# Reading the interface of a minibinder for a Gimesia Nif11 domain protein

The starting design was a 70-residue minibinder directed at a Nif11 domain-containing protein from Gimesia. Every structure and outcome described here was computed, and none comes from a binding experiment.

Target sequence, possibly one domain of the protein: MTEKSPDDYREPLSSEAIAALSEEVAELVESCRGIFDQDELAGVDHYLNHNEPEMAFEGLLIDLINANRVPDSFDSDQWKRIAQTAGLPAGGVFDEDIWNKFCIWLEEKQ

Starting binder sequence: MREVFELAFEFLDVLDAFFENPDDEEIKEAIREFMKRIKKANERLLRKLAEKYSERSEWLKEEFEKVLSQ

Predicted starting complex, target first:
């Protein structure tokens, strides 16, 4: 019988899923280059280069919420789907409450 | 830029160096210092890093366990 984790137990993403997530996150980073300067995105790019797209995406999302800005072609359903793929509803590594903050932030933008 | 976000990505650079030269004592000491700094700033993040990287090196596993037990 497997142990239960109170914070969530998630299976690691396959190599194919990580590659797909990395491509999607890179596209979102490109959409944000008009909002953030190169120094603000260098860390996100660094995580992508180290095969850490989940951490890259969480960092990007935190920056977007803090700046309170959206890219010109912001598709909230796309961002939510990617956040779910990155495991953020179970809690982010930088901010355990990031999913709730994101959902609230999206409601404020409507 | 957030301190924890920057600490974590610097740690990944030191890990790259470690995997290229696992017997280098200067690199090992850098890893120990980053683990302590990350734990102090965000212990949950250090636990997540330990879950991912402990299986790659017995030395890393032991060092993660030492820092997380303090």
């Amino acid at each position: 019988m497997t142990e239960k984790s109170p914070d969530d137990y998630r299976e690691p993403l396959s190599s194919e899923a990580i590659a797909a997530l990395s491509e999607e996150v890179a596209e979102l980073v490109e959409s944000c280059r008009g909002i953030f300067d190169q120094d603000e995105l260098a860390g996100v790019d660094h995580y992508l280069n180290h095969n850490e797209p989940e951490m890259a995406f969480e960092g990007l999302l935190i920056d977007l919420i803090n700046a309170n800005r959206v890219p010109d072609s912001f598709d909230s359903d796309q961002w939510k789907r990617i956040a779910q793929t990155a495991g953020l509803p179970a809690g982010g590594v930088f901010d355990e409450d990031i999913w709730n903050k994101f959902c609230i932030w999206l409601e404020e933008k409507q | 830029m957030r301190e924890v976000f920057e600490l974590a990505f610097e740690f990944l650079d030191v890990l790259d160096a470690f995997f290229e030269n696992p017997d280098d004592e200067e690199i090992k000491e850098a890893i120990r210092e980053f683990m302590k700094r990350i734990k102090k700033a965000n212990e949950r993040l250090l636990r997540k890093l330990a879950e991912k990287y402990s299986e790659r090196s017995e030395w890393l596993k032991e060092e993660f366990e030492k820092v997380l037990s303090q």

The binder sat on the target mainly through its first and third helices. On the first, F5, A8, F9 and L12 lay against the target's helical Y47, and V4 and F5 touched the target's loop residue F94. Binder D13 and D16 hydrogen-bonded to target H46 and H50, while binder R2 formed a salt bridge with target D63.

On the third helix, L45 rested on target M55, V93 and F94. Binder R44 paired with target E96, and binder K52 and Y53 met target E52.

Each round tested one mutation against the baseline, the best design up to that point.

## Round 1: V4K

When V4K was introduced, the predicted complex was about as tight as before. The valine, on the binder's first helix, had rested against target F94, whereas the lysine hydrogen-bonded to that residue's backbone. A polar contact may have compensated for the lost nonpolar one. The starting design remained the baseline.

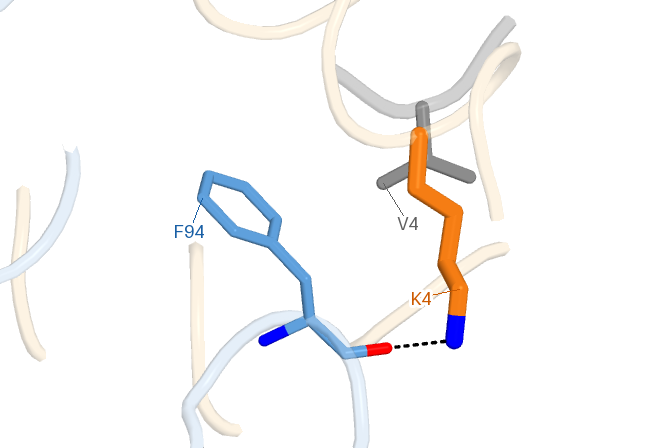
V4K beside target F94, with the old side chain in gray, the new one in orange and target residues in blue. Each close-up shows one of several predicted models, with close polar atoms joined by dashes; only those that persist from model to model count as bonds in the text.

## Round 2: F9W

In terms of predicted binding, F9W left the binder on par with the baseline. Tryptophan kept the phenylalanine's packing against target G43, H46 and Y47 and its backbone hydrogen bonds. It also reached target A42, and binder M1 settled against target F94. The larger ring fitted, but the added contact brought no clear benefit, and it was not kept.

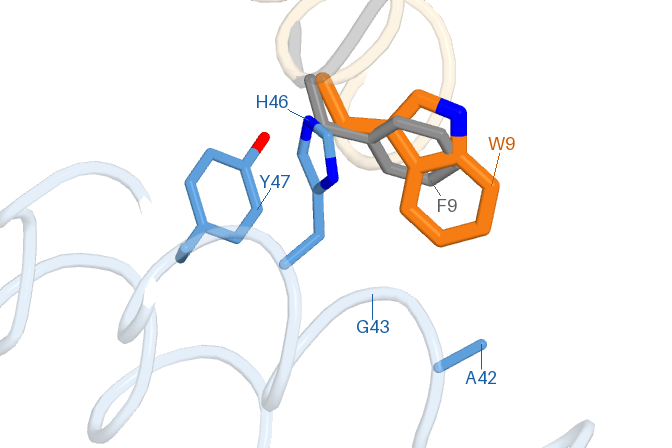
F9W with target A42, G43, H46 and Y47.

## Round 3: D16Q

Modelled engagement of the target by the D16Q variant was essentially unchanged. The aspartate, further along the first helix, had both hydrogen-bonded to and leaned on target H50. The longer, neutral glutamine only grazed it, while binder M1 again picked up target F94. The histidine contact seemed dispensable, and the baseline stood.

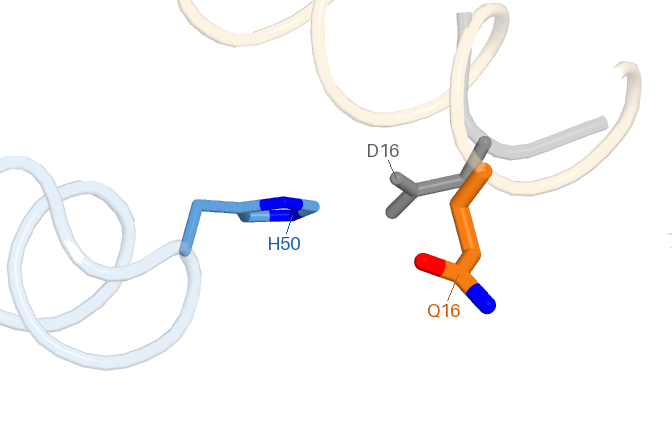
D16Q near target H50.

## Round 4: F5S

With F5S, the computed complex was about as tight as the baseline. The phenylalanine had covered target G43, V44, Y47, G59 and F94, but serine retained only the F94 contact and the backbone hydrogen bond to Y47. Binder A8 also lost its packing on that tyrosine, and F9 its hydrogen bond to it. The contacts do not explain why so much loss cost so little. F5 stayed.

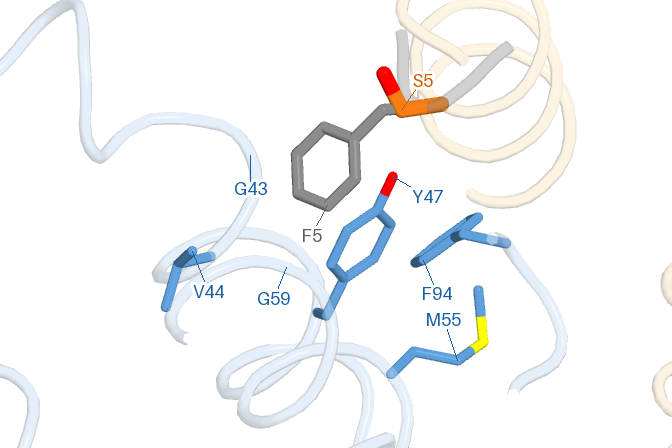
F5S with target G43, V44, Y47, M55, G59 and F94.

## Round 5: D13S

D13S gave a binder predicted to match the baseline. The aspartate on the first helix had hydrogen-bonded to target H46, which the shorter serine hardly reached. This bond presumably contributed little, as is common for polar pairs that compete with water. The mutation was not carried forward.

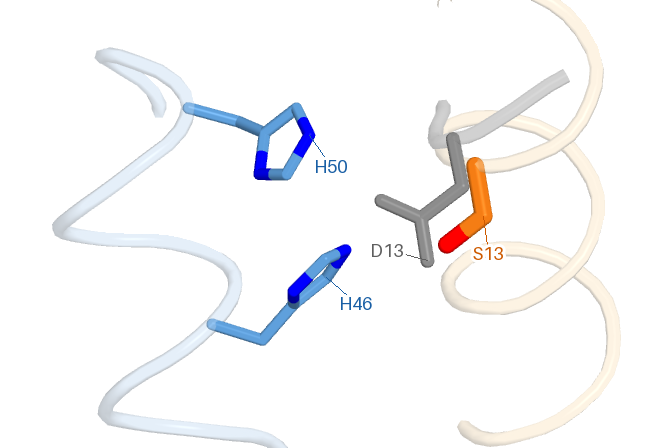
D13S near target H46 and H50.

## Round 6: L45M

Predicted engagement held steady in the L45M variant. Methionine on the third helix preserved the leucine's contacts with target V93 and F94 but lost the one with target M55. A flexible hydrophobic side chain apparently served this nonpolar loop about as well, and the leucine was retained.

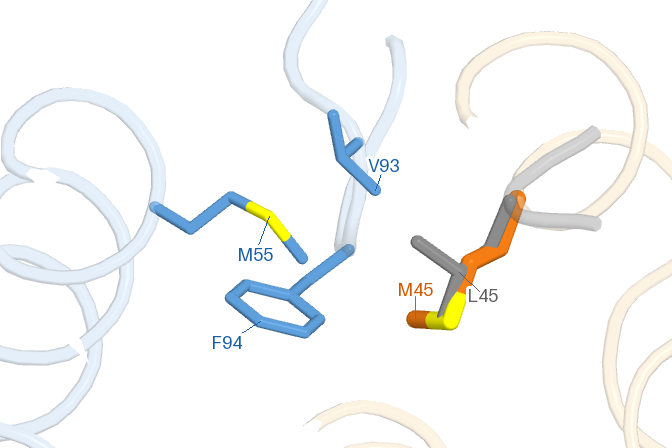
L45M with target M55, V93 and F94.

## Round 7: R2L

Introducing R2L made no clear difference to the modelled strength of the complex. The arginine at the start of the first helix had formed a salt bridge with target D63, and leucine found no stable partner. The charge pair was probably worth little to this design. The baseline did not change.

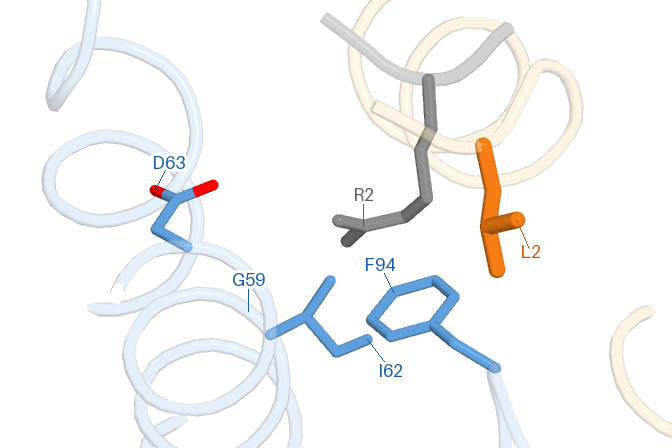
R2L with target G59, I62, D63 and F94.

## Round 8: D16S

In expected binding, D16S was level with the baseline. The serine hydroxyl kept a hydrogen bond to target H50, though the aspartate's packing against it disappeared. Together with D16Q, this suggested that the position did not need a negative charge. D16 remained.

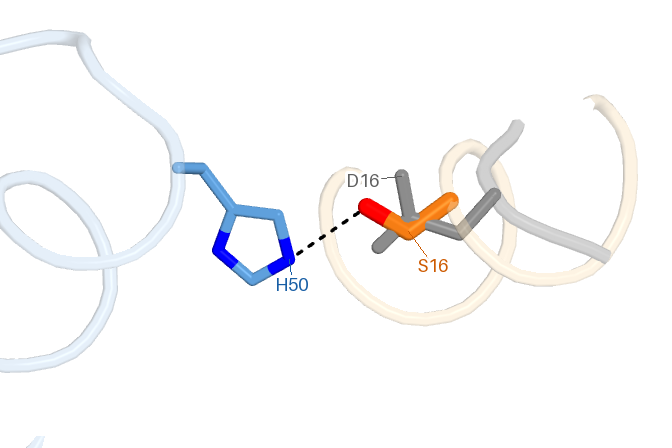
D16S beside target H50.

## Round 9: L45I

The L45I variant was predicted to engage the target much as the baseline did. Isoleucine reproduced the leucine's contacts with target M55, V93 and F94. With methionine also tolerated, this site appeared indifferent to the exact shape of a medium-sized hydrophobic side chain. The mutation was set aside.

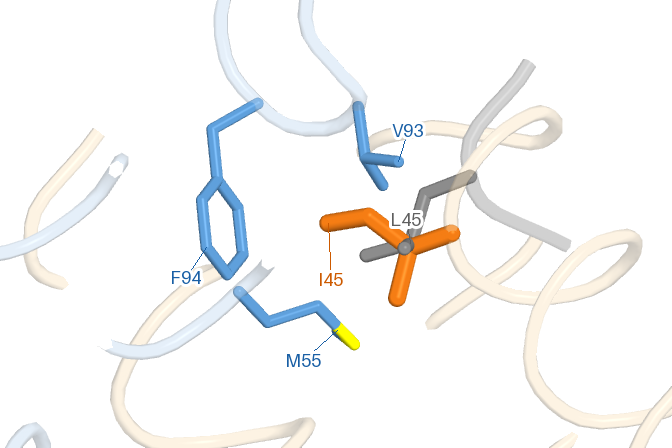
L45I with target M55, V93 and F94.

## Round 10: F5W

When F5W was introduced, the computed complex was neither clearly tighter nor weaker. Tryptophan covered the same target residues as phenylalanine, G43, V44, Y47, G59 and F94, while binder D13 lost its hydrogen bond to target H46. Both shrinking and enlarging position 5 had now been tolerated, so its broad contact was a poor guide to its importance. The starting design was still the baseline.

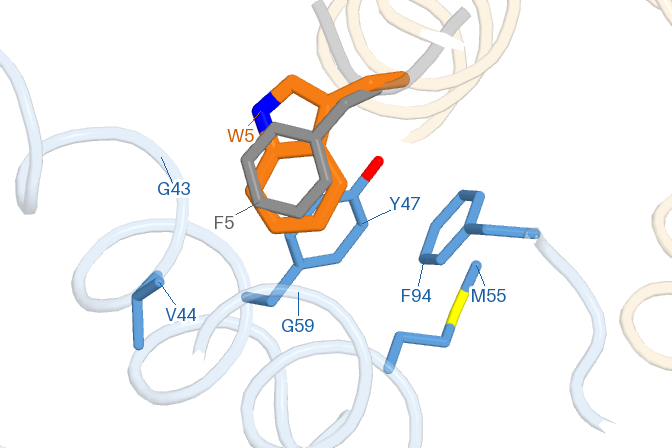
F5W with target G43, V44, Y47, M55, G59 and F94.

## Round 11: A8G

In terms of predicted binding, A8G made the binder far superior to the baseline. The alanine methyl group had pressed against target Y47, whereas glycine scarcely touched it. Across the interface, binder R44 gained a hydrogen bond to the backbone of target V93.

Glycine usually destabilizes a helix, but it also permits a close approach between surfaces. Removing the methyl may have relieved crowding at the tyrosine and let the binder seat better, although the contacts alone do not establish this. A8G became the baseline.

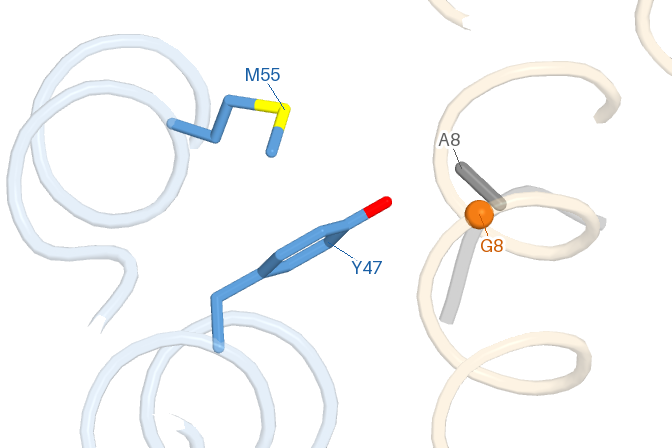
A8G with target Y47 and M55.

## Round 12: K52R

Modelled engagement strengthened in the K52R variant. In the new baseline, this third-helix lysine had hydrogen-bonded to the backbone of target H50 and N51, and had packed and formed a salt bridge with target E52. Arginine kept all but the H50 bond. Binder Y53 gained a hydrogen bond and packing with target E52, while binder L45 lost contact with target M55.

Arginine's broad, flat charged group may have held the glutamate where the neighbouring tyrosine could also reach it. The baseline became A8G/K52R.

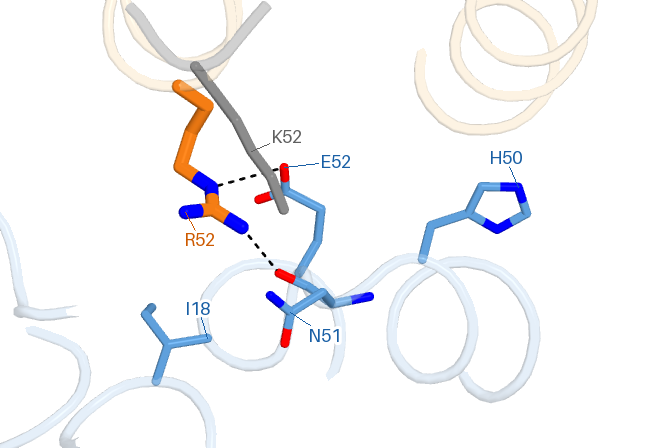
K52R with target I18, H50, N51 and E52.

## Round 13: L12T

When L12T was introduced, the predicted complex was far weaker. The first-helix leucine had lain against target Y47 and H50. Threonine kept the H50 contact and hydrogen-bonded to target H46, but no longer packed against the tyrosine. Binder Y53 also lost its hold on target E52.

There were new contacts, from binder L45 to target M55 and from binder K48 to target E52 and E54, but they did not compensate. A short, polar side chain branched near the backbone was probably a poor substitute for leucine against these rings. L12 was kept.

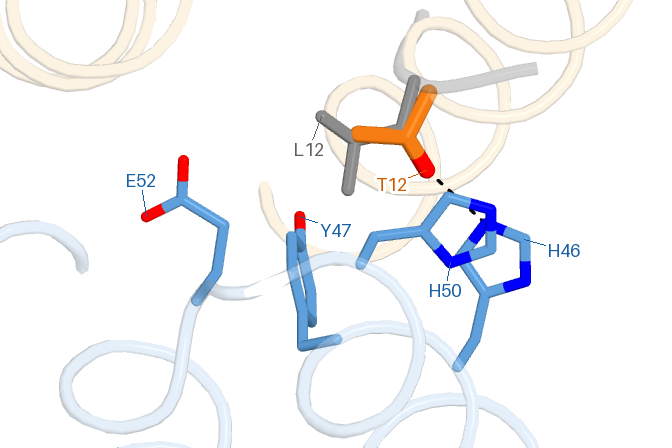
L12T with target H46, Y47, H50 and E52.

## Round 14: V4A

V4A made the binder superior to the baseline in expected binding. The valine had packed against target F94, while alanine only brushed target F94 and Y47. The contacts offer no direct explanation for the gain. Alanine favors helices more than valine does, and its smaller size may have eased the fit. Lysine had brought no gain here, though it was tested in the starting design. The baseline became V4A/A8G/K52R.

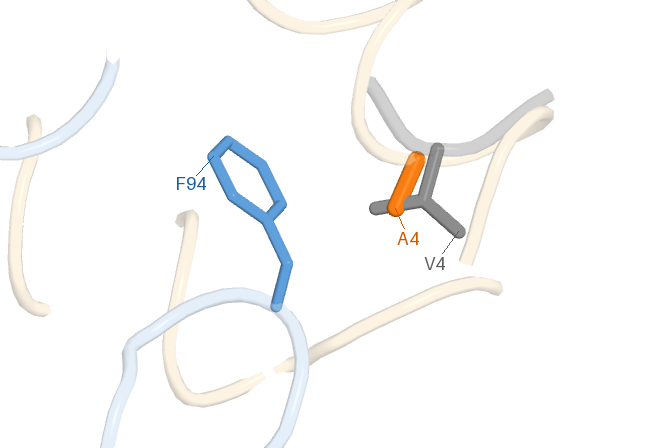
V4A near target F94.

## Round 15: F9W

Retested on this baseline, F9W left predicted engagement about the same. Tryptophan matched the phenylalanine's packing against target G43, H46 and Y47 and its backbone hydrogen bonds, this time without reaching target A42. Either aromatic ring seemed adequate in both backgrounds, and F9 stayed.

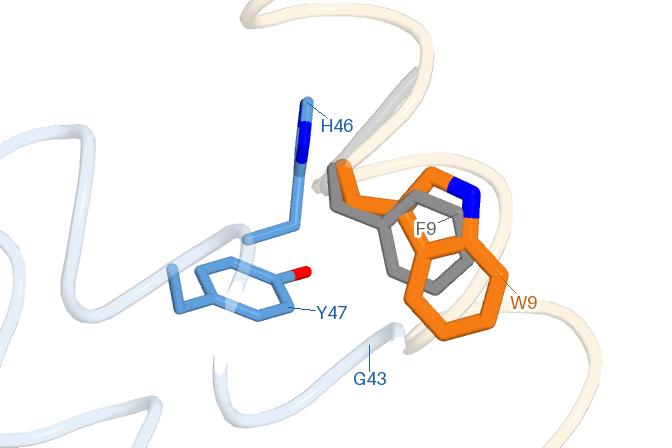
F9W with target G43, H46 and Y47.

## Round 16: L12I

With L12I, the computed complex was weaker. Isoleucine touched target Y47 and H50 just as leucine had, and the only contact lost was between binder M1 and target D95. Like threonine, isoleucine branches at the beta carbon, which may spoil either the helix or the fit against the rings. Its hydrophobic bulk could explain why it suffered less than threonine. The mutation was dropped.

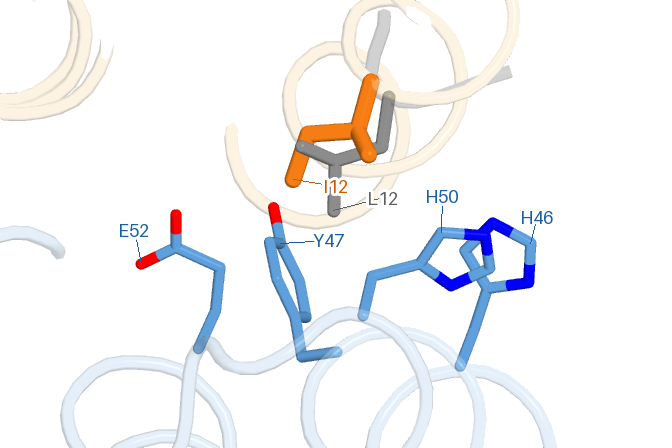
L12I with target H46, Y47, H50 and E52.

## What this target wants from a binder

The best design was V4A/A8G/K52R, which had a confidently modelled interface and was predicted to bind far better than the start.

Final binder sequence: MREAFELGFEFLDVLDAFFENPDDEEIKEAIREFMKRIKKANERLLRKLAERYSERSEWLKEEFEKVLSQ

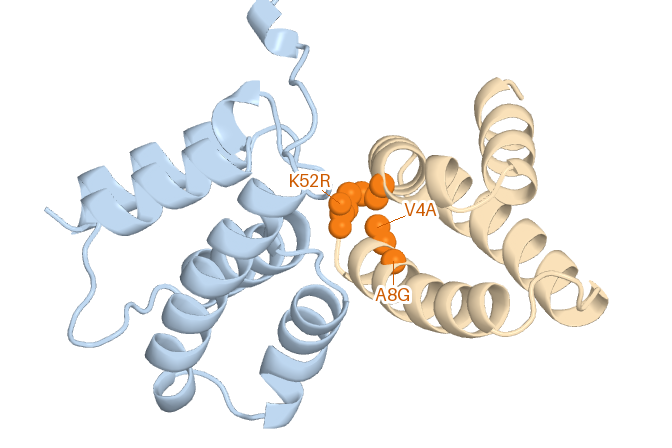
The whole final complex, with the target in pale blue, the binder in pale orange and the side chains that differ from the start as orange spheres.

On the binder's first helix, the predictions favored small residues near target Y47 and F94: glycine at position 8, which gave the largest gain, and alanine at position 4. They favored leucine at position 12, against target Y47 and H50. On the third helix, they preferred arginine to lysine at position 52, where it joined binder Y53 in holding target E52.

Other positions supplied much of the contact but were more permissive. Position 9 accepted either aromatic ring tried, and position 45 accepted leucine, isoleucine or methionine against target V93 and F94. Position 5 tolerated even serine in the starting design, where the polar contacts at positions 2, 13 and 16 could also each be given up. Binder R44 and K48 formed salt bridges with target E96 and E54 in the final model, but were never varied.

The predictions argued against beta-branched residues at position 12, especially polar threonine, and gave no reward for larger rings at 5 or 9. Overall, they favored leaving room around target Y47 and F94 while preserving the leucine that packed against Y47 and H50.